Client: The target is a DUF3052 domain-containing protein from Nocardioides: MSSTAGGETTQTGATASPAGRMGFKAGMVVQELGWDSDTDDALRIAIEDVLDADMVDGDYGNVVDAVVLWWREEDGDLVDGLVDAITDLVGGGTIWLLTPKVGRPNAVAAADIAEAAPIAGLSQTTTATVSKEWAASCLIAPRTPD

The starting minibinder is: MKLSKKERARRRAQRRQGQREAMAGYREAYLELKEAMKGLSPEQRQAVIAEFVEENQPKIEEYYRQVAEYRRRQQ

A model of the two together, with the target as the first chain:
Amino acid sequence: MSSTAGGETTQTGATASPAGRMGFKAGMVVQELGWDSDTDDALRIAIEDVLDADMVDGDYGNVVDAVVLWWREEDGDLVDGLVDAITDLVGGGTIWLLTPKVGRPNAVAAADIAEAAPIAGLSQTTTATVSKEWAASCLIAPRTPD
Amino acid sequence: MKLSKKERARRRAQRRQGQREAMAGYREAYLELKEAMKGLSPEQRQAVIAEFVEENQPKIEEYYRQVAEYRRRQQ
Repeated sequence: MSSTAGGETTQTGATASPAGRMGFKAGMVVQELGWDSDTDDALRIAIEDVLDADMVDGDYGNVVDAVVLWWREEDGDLVDGLVDAITDLVGGGTIWLLTPKVGRPNAVAAADIAEAAPIAGLSQTTTATVSKEWAASCLIAPRTPD
Repeated sequence: MKLSKKERARRRAQRRQGQREAMAGYREAYLELKEAMKGLSPEQRQAVIAEFVEENQPKIEEYYRQVAEYRRRQQ
């Protein structure tokens, strides 16, 4: 909502945009996993515009601030996919789990996500409306003491 | 140069070998959980999952500790 276009005090593009609603900011290193030709290119472009950089792929090999994980029912056991996704993720970092919406092929039920997250040691916090065809769920990795 | 999906998965698996060893007991417990959840209602599944998480907390904490150590060695 642009409060009728014109938010009064402050309205940043980051908060009003899909990528801003996912909390991405310039300077973050974001890893993309599970890309295929069915992903939402408009969302990917919006994310990279906010980051001012390309997302890195699974071969990056260094710490990332967040992961964008595209996951379809056919991709297998969600717990295994989530455990794999934390490999390079900073403690307290975010996985944005993108799954096909209900009604599409390979949809992942909200109940399945709610079940898988705690098993993988993740906290499910919120969802975001950022794509016409993909549901976005925010999962947080525990902080590691150090 | 992008590798095939299969080849990228193979490279990730190789990097995660130590993490996989730390997860061995957790994976066995998880497989038992999956069997136990068959045929349960959503509420019953939630209860079994909560019990599993509580009982296996030390294993998942060890896993995240190993991930943190792995990341430090990479930096």

Consultant: Every structure and every effect of an edit here comes from computational prediction, not measurement.

Client: In the first round, does the binder edit Arg45Asp sacrifice binding strength?

Consultant: Yes, predicted strength is sacrificed. Arg45, on the binder's second helix, lies against the target's Glu115 and forms a salt bridge with it. With aspartate there, the binder cannot be placed reliably, so repulsion between the acidic side chains is only an inference. The starting design remains the parent, meaning the best design so far.

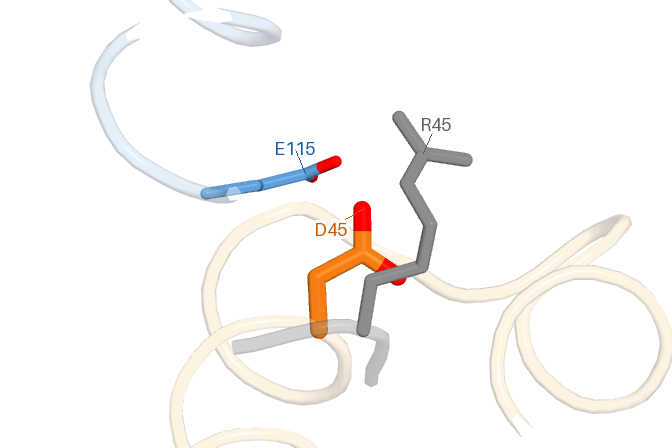
Arg45Asp beside target Glu115, with the old side chain gray, the new one orange and target residues blue. Each close-up shows one of several predicted models, with close polar atoms joined by dashes; a bond that most other predictions lack is treated as absent in the text.

Client: Would swapping the parent for the Val67Met variant improve our hit?

Consultant: Yes, a predicted improvement. Val67, on the second helix, only grazes target Ile86 and Thr87, whereas methionine rests against Thr87, probably because its longer side chain spans the gap. Binder Arg12 also gains a salt bridge to target Asp88. Met67 is carried forward.

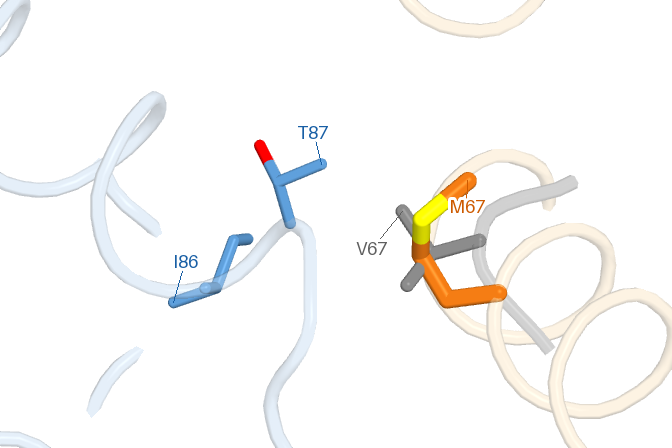
Val67Met with target Ile86 and Thr87.

Client: With Arg45Leu, would the binder hold the target more firmly?

Consultant: No, less firmly in the prediction, so the parent stays. Leucine hardly reaches target Glu115 and cannot replace the salt bridge. Binder Lys5 and Arg15 also lose their links to target Asp36 and Gly58, respectively. Since acidic and nonpolar replacements both fare worse, position 45 appears to need its positive charge.

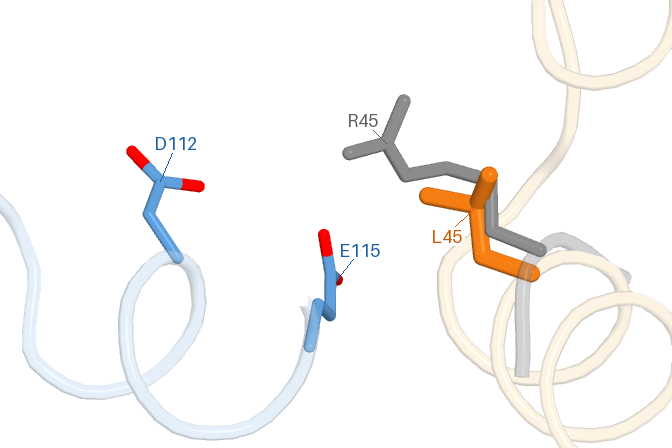
Arg45Leu with target Asp112 and Glu115.

Client: How would you categorise Arg16Leu with Arg71His: affinity-enhancing, affinity-reducing or affinity-neutral?

Consultant: Affinity-enhancing, as modelled. On the first helix, Leu16 gives up arginine's salt bridge to target Asp84 and hydrogen bond to Thr87, but still leans on that threonine. On the second, His71 trades packing against target Val63 and Val90 for hydrogen bonds to Asp88 and the Thr87 backbone. Either edit could be responsible, and both enter the parent.

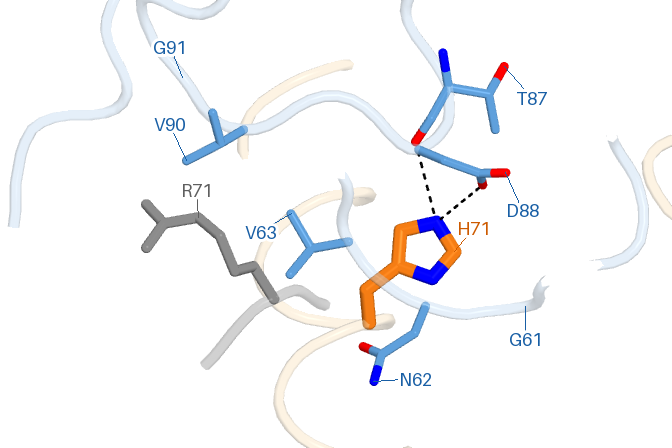
Arg71His amid target residues including Val63, Thr87, Asp88 and Val90.

Client: Is binding preserved, improved or reduced following Lys5Arg, Met67Leu, His71Arg and Gln74Arg?

Consultant: Predicted binding is improved, and all four are kept. Lys5, on the first helix, pairs with target Asp75. Arginine's broader charged group also bridges to target Asp36 and Glu74, although the target's own Arg72 remains close. Leu67, like the methionine in this parent, just brushes target Thr87. The restored Arg71 hydrogen-bonds to the target backbone at Thr87 and Leu89, and Arg74 does so at Gly61, where glutamine had no lasting contact. The added polar contacts plausibly help, but no edit can be singled out.

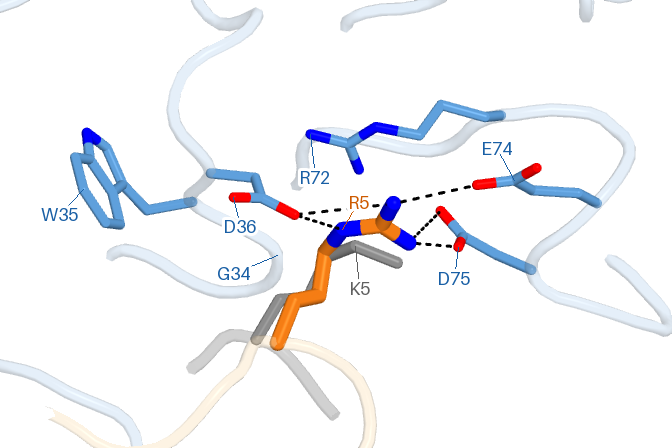
Lys5Arg with target Asp36, Arg72, Glu74 and Asp75.

Client: Do Arg5Phe and Tyr30Leu sacrifice binding strength?

Consultant: Yes, a great deal of predicted strength, so neither is kept. Phe5 lies against target Gly34, Trp71 and Asp75 but forms none of arginine's salt bridges. Further along the first helix, Tyr30 hydrogen-bonds to target Asp77 and nestles against Val79 and Ile119; leucine retains only Val79. Both edits remove polar partners for acidic groups, and their shares of the loss are unclear.

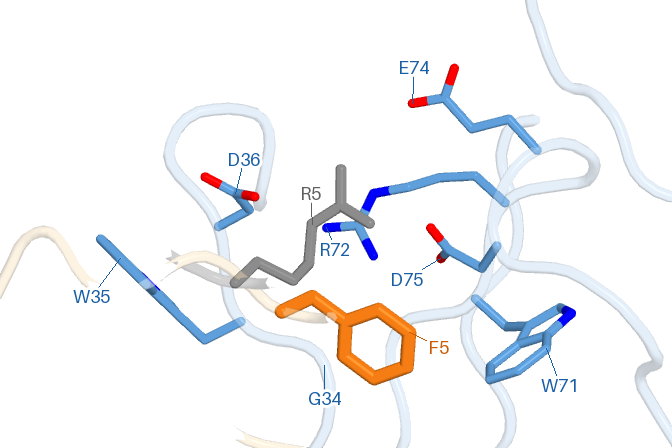
Arg5Phe with target Gly34, Asp36, Trp71, Glu74 and Asp75.

Client: Would a variant with Arg15Ala, Arg20Tyr, Arg72Trp and Arg74Asp improve on the parent?

Consultant: No, it is a predicted setback, and the parent stands. Ala15 loses arginine's hydrogen bond to the target's Gly58 backbone and its salt bridge to Asp59. Tyr20 loses a bridge to target Asp84, and Asp74 lets go of target Gly61. The binder's Arg72 only skims target Pro145, and tryptophan finds no partner. Removing so much positive charge probably suits this acidic surface poorly.

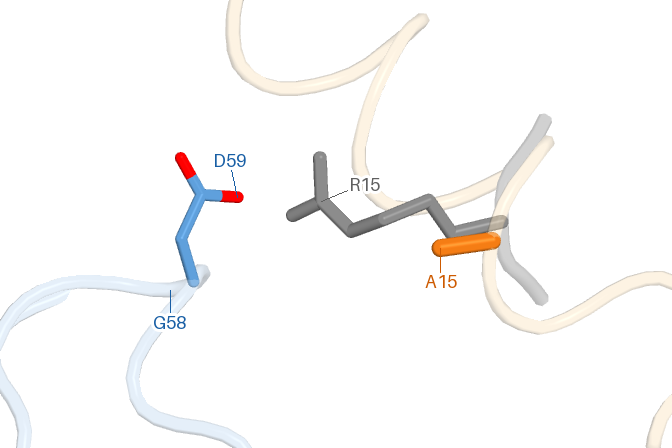
Arg15Ala with target Gly58 and Asp59.

Client: With Tyr30Val alone, would the binder hold on more firmly?

Consultant: No, its computed hold is far weaker, and Tyr30 stays. Valine still meets target Ile119 but loses Val79 and the hydrogen bond to Asp77, while binder Ile60 slips off target Ala120. This round isolates position 30. A short, branched side chain apparently cannot both cover the nonpolar patch and reach its acidic rim, as tyrosine's ring and hydroxyl do.

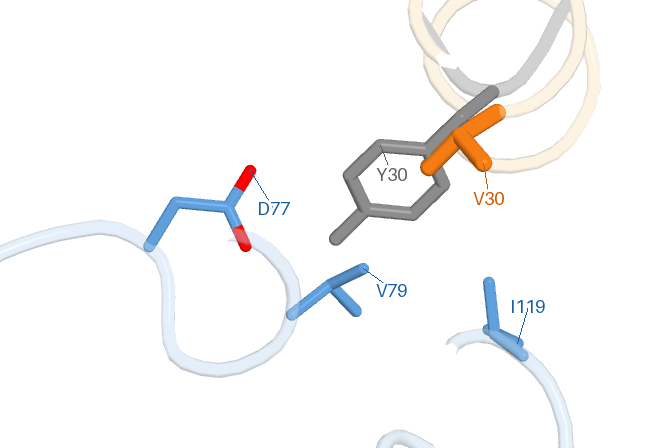
Tyr30Val with target Asp77, Val79 and Ile119.

Client: Which affinity category fits Arg5Lys, Arg20Leu, Leu33Met and Arg72Ile together?

Consultant: Affinity-reducing, by prediction, so they are dropped. Lys5 touches target Glu74 but lacks arginine's salt bridges, and Leu20 loses the bridge to target Asp84. Met33 sits against target Ile119 as leucine does, and Ile72 gives up only a marginal contact. Binder Arg12 also loses its hydrogen bonds to the target backbone. The polar losses seem to outweigh a new bridge from binder Arg8 to target Asp36.

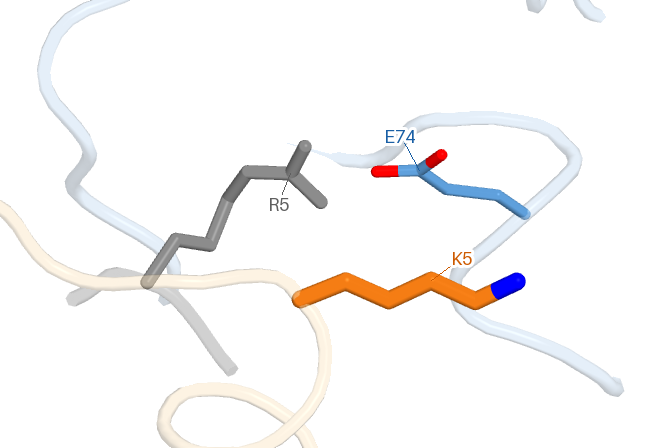
Arg5Lys near target Glu74, with the old binder laid onto the new pose.

Client: Is binding preserved, improved or reduced after Arg12Asn, Leu16Val, Arg20Leu and Arg65Glu?

Consultant: Greatly reduced in the prediction, leaving the parent unchanged. Arg12 extends from the first helix to target Leu33 and hydrogen-bonds to the target backbone at Gly58 and Asp84; the shorter asparagine scarcely reaches Asp84. Val16 exchanges target Thr87 for Asp80, and Leu20 rests on Asp80 instead of pairing with Asp84. Position 65 stays peripheral but turns negative. Losing Arg12 is a plausible cause, though it is not isolated here.

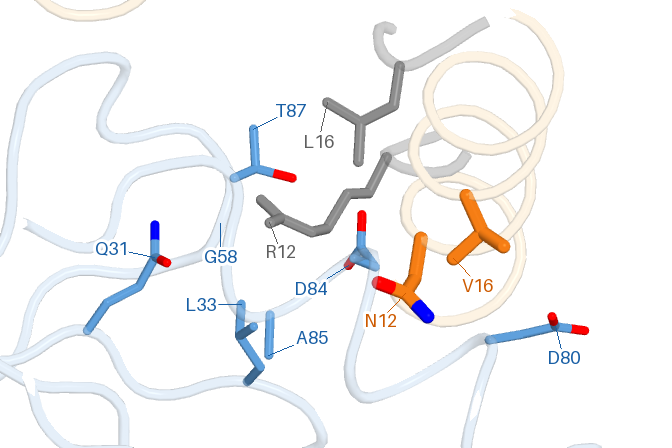
Arg12Asn and Leu16Val with target Leu33, Gly58, Asp80, Asp84 and Thr87.

Client: Do Leu16Phe and Tyr26Phe cost any binding strength?

Consultant: No, predicted strength is about the same, so the parent is retained. Phe16 keeps leucine's contact with target Thr87, though not with Asp84. Phe26, on the first helix, lacks the hydroxyl that bonds to the target's Ile119 backbone and packs against that residue instead, joined by binder Phe52. Nonpolar contact may make up for the missing hydrogen bond.

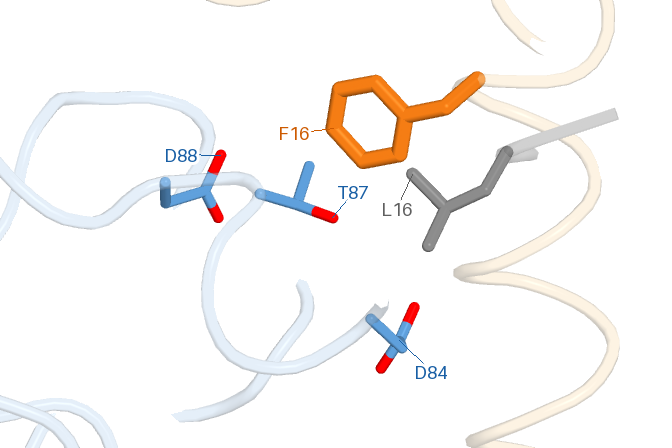
Leu16Phe with target Asp84, Thr87 and Asp88.

Client: Would switching to Arg12Gln, Tyr30Ile, Arg45Tyr and Val53Trp improve our hit?

Consultant: No, it is a large predicted setback, and none is kept. Gln12 loses all of arginine's contacts, Ile30 only skirts the patch that tyrosine covers, and Tyr45 touches target Glu115 without a salt bridge. On the second helix, Val53 rests on target Pro118, while the bulkier tryptophan bonds to that proline's backbone and meets target Gly121. The whole binder shifts, which makes blame hard to assign.

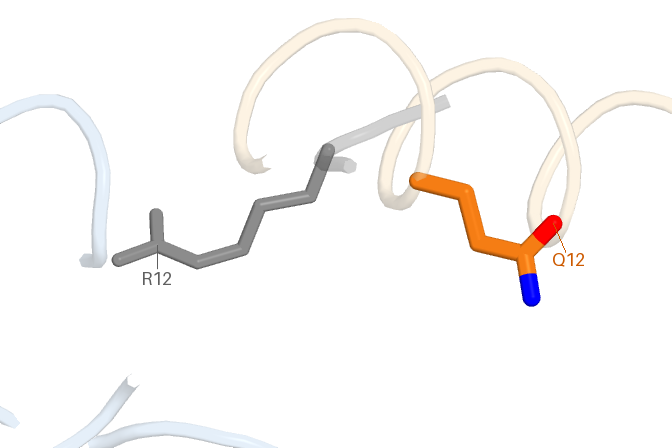
Arg12Gln with the old binder laid onto the new pose and no target residue near enough to draw.

Client: Given Tyr26His, Lys34His, Tyr63Val and Leu67Lys, would the binder grip more firmly?

Consultant: Yes, more firmly as modelled, and this becomes the parent. His26 preserves the hydrogen bond to the target's Ile119 backbone, His34 replaces a salt bridge to target Asp77 with a hydrogen bond, and position 63 remains marginal. Where Leu67 hardly touches, Lys67 stretches along target Val83, Ile86 and Thr87, hydrogen-bonding to Thr87 and the Val83 backbone. Its long carbon chain and polar tip seem suited to that mixed surface, although the edits are not separated. Binder Tyr30 also moves its hydrogen bond from target Asp77 to Asp80.

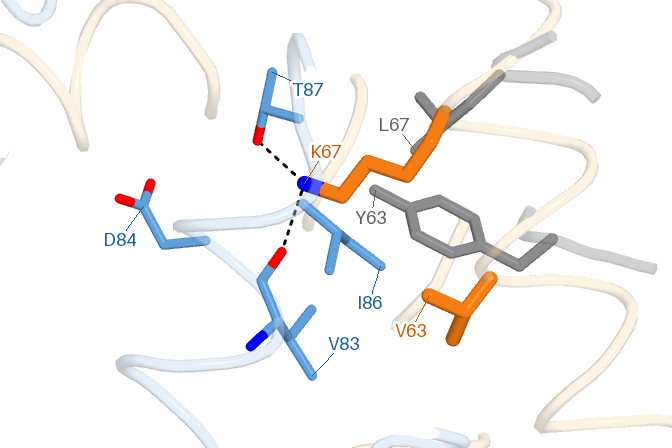
Leu67Lys and Tyr63Val with target Val83, Asp84, Ile86 and Thr87.

Client: Does Leu40Phe sacrifice binding strength?

Consultant: Yes, predicted strength falls sharply, so Leu40 stays. In the loop between the binder's helices, neither side chain makes lasting contact with the target. Yet binder Arg12 loses its salt bridge to target Asp84, and Tyr30 its hydrogen bond to target Asp80. Contacts at position 40 do not explain this; perhaps the larger ring disturbs how the helices sit together.

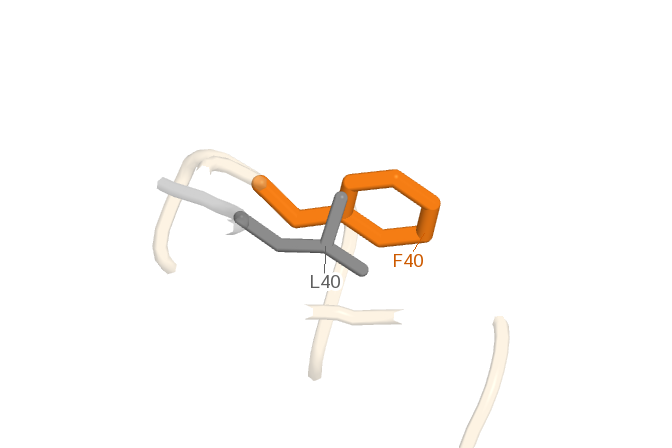
Leu40Phe, with no target residue close enough to show.

Client: Would replacing the parent with the Gly25Glu and Tyr30Val variant be an improvement?

Consultant: No, a major computed setback, and both are discarded. Position 25, on the first helix, engages the target with neither residue. Val30 keeps contact with target Val79 and Ile119 but cannot hydrogen-bond to Asp80. Binder Arg12 and Arg27 also lose their bridges to target Asp84 and Asp80, respectively. This echoes Tyr30Val alone, though the added negative charge may contribute.

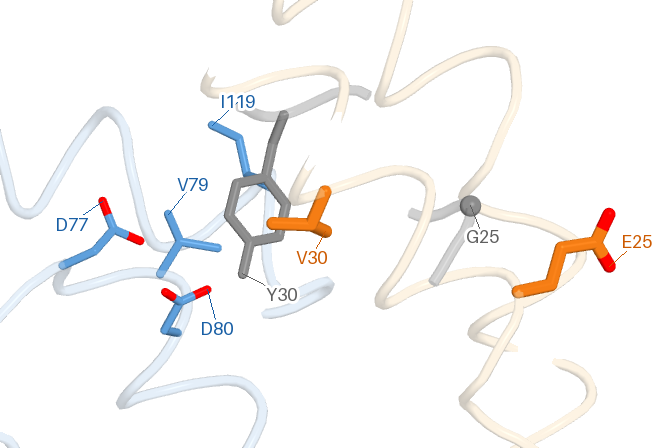
Tyr30Val and Gly25Glu with target Asp77, Val79, Asp80 and Ile119.

Client: Would Arg8Asp, Ile49Ala, Phe52Ser and Arg71Met give a firmer hold?

Consultant: No, the expected hold is much weaker, and the parent remains. In the parent, Arg8 bonds to the target backbone at Trp35, and Arg71 at Thr87 and Leu89, while Ile49 and Phe52 press on target Ile119 from the second helix. The variant has no dependable bound arrangement, so its contacts are unknown. Smaller nonpolar surface and less positive charge could both matter.

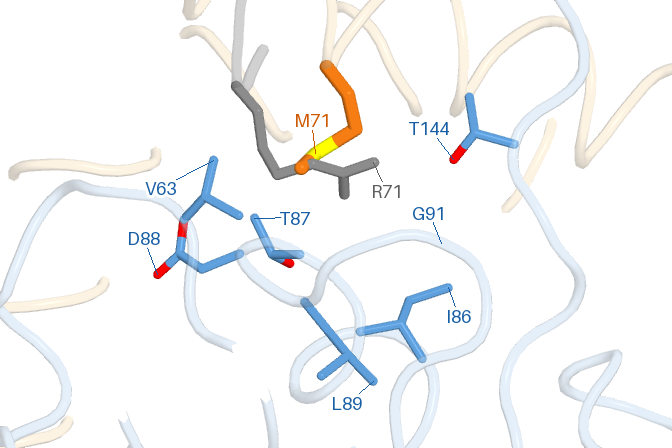
Arg71Met with target residues including Val63, Thr87, Asp88 and Leu89.

Client: Is Gln17Glu affinity-enhancing, affinity-reducing or affinity-neutral?

Consultant: Strongly affinity-reducing in the prediction, so Gln17 stays. Neither residue at this first-helix position touches the target consistently, and the only change elsewhere is a new hydrogen bond from binder Tyr64 to the target's Gly121 backbone. The contacts do not explain the drop. Longer-range repulsion from the acidic target is one possibility.

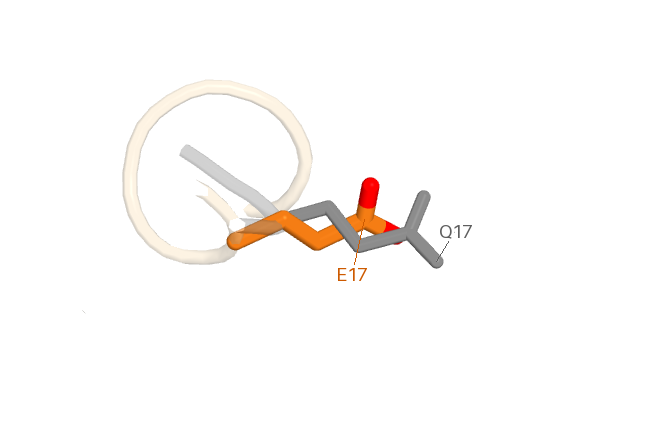
Gln17Glu, with no target residue near enough to appear.

Client: Which design comes out best overall?

Consultant: The one carrying Lys5Arg, Arg16Leu, Tyr26His, Lys34His, Tyr63Val, Val67Lys and Gln74Arg, predicted to bind far better than the start: MKLSRKERARRRAQRLQGQREAMAGHREAYLELHEAMKGLSPEQRQAVIAEFVEENQPKIEEVYRQKAEYRRRRQ

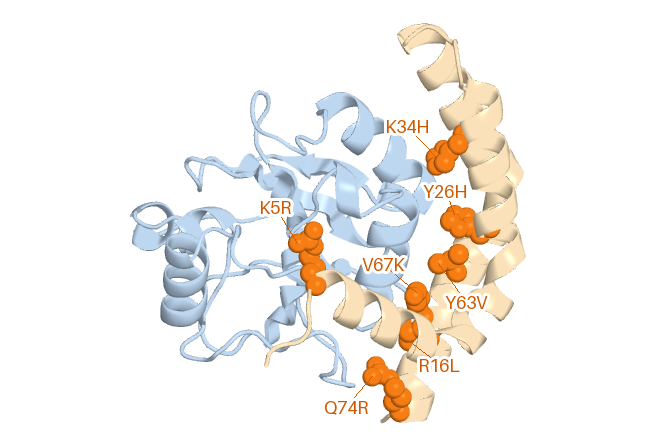
The final complex, with the target pale blue, the binder pale orange and side chains that differ from the start as orange spheres.

Client: What does this target want from a binder?

Consultant: The predictions favor long, positive side chains facing its acidic groups and exposed backbone. Binder Arg5 serves the target's Asp36, Glu74 and Asp75; Arg12 and Arg15 serve its Gly58, Asp59 and Asp84; Arg71 and Arg74 serve its Asp88 and nearby backbone; and Arg45 pairs with its Glu115. Of these, only Arg45 is supported by edits made alone.

They also favor covering the target's Val79, Pro118 and Ile119 with binder Tyr30, Leu33, Ile49, Phe52 and Val53, with Tyr30 adding a hydrogen bond to a neighboring aspartate. Position 67 appears to want a long, flexible side chain that reaches target Thr87, while position 16 accepts leucine or phenylalanine and position 26 accepts several aromatic rings.

They disfavor small aliphatic residues at position 30, replacing Arg45, and stripping several interface arginines at once. Every variant that adds an acidic residue fares worse. Even away from the interface, the predictions favor leaving Gln17 uncharged and avoiding a bulky ring in place of Leu40.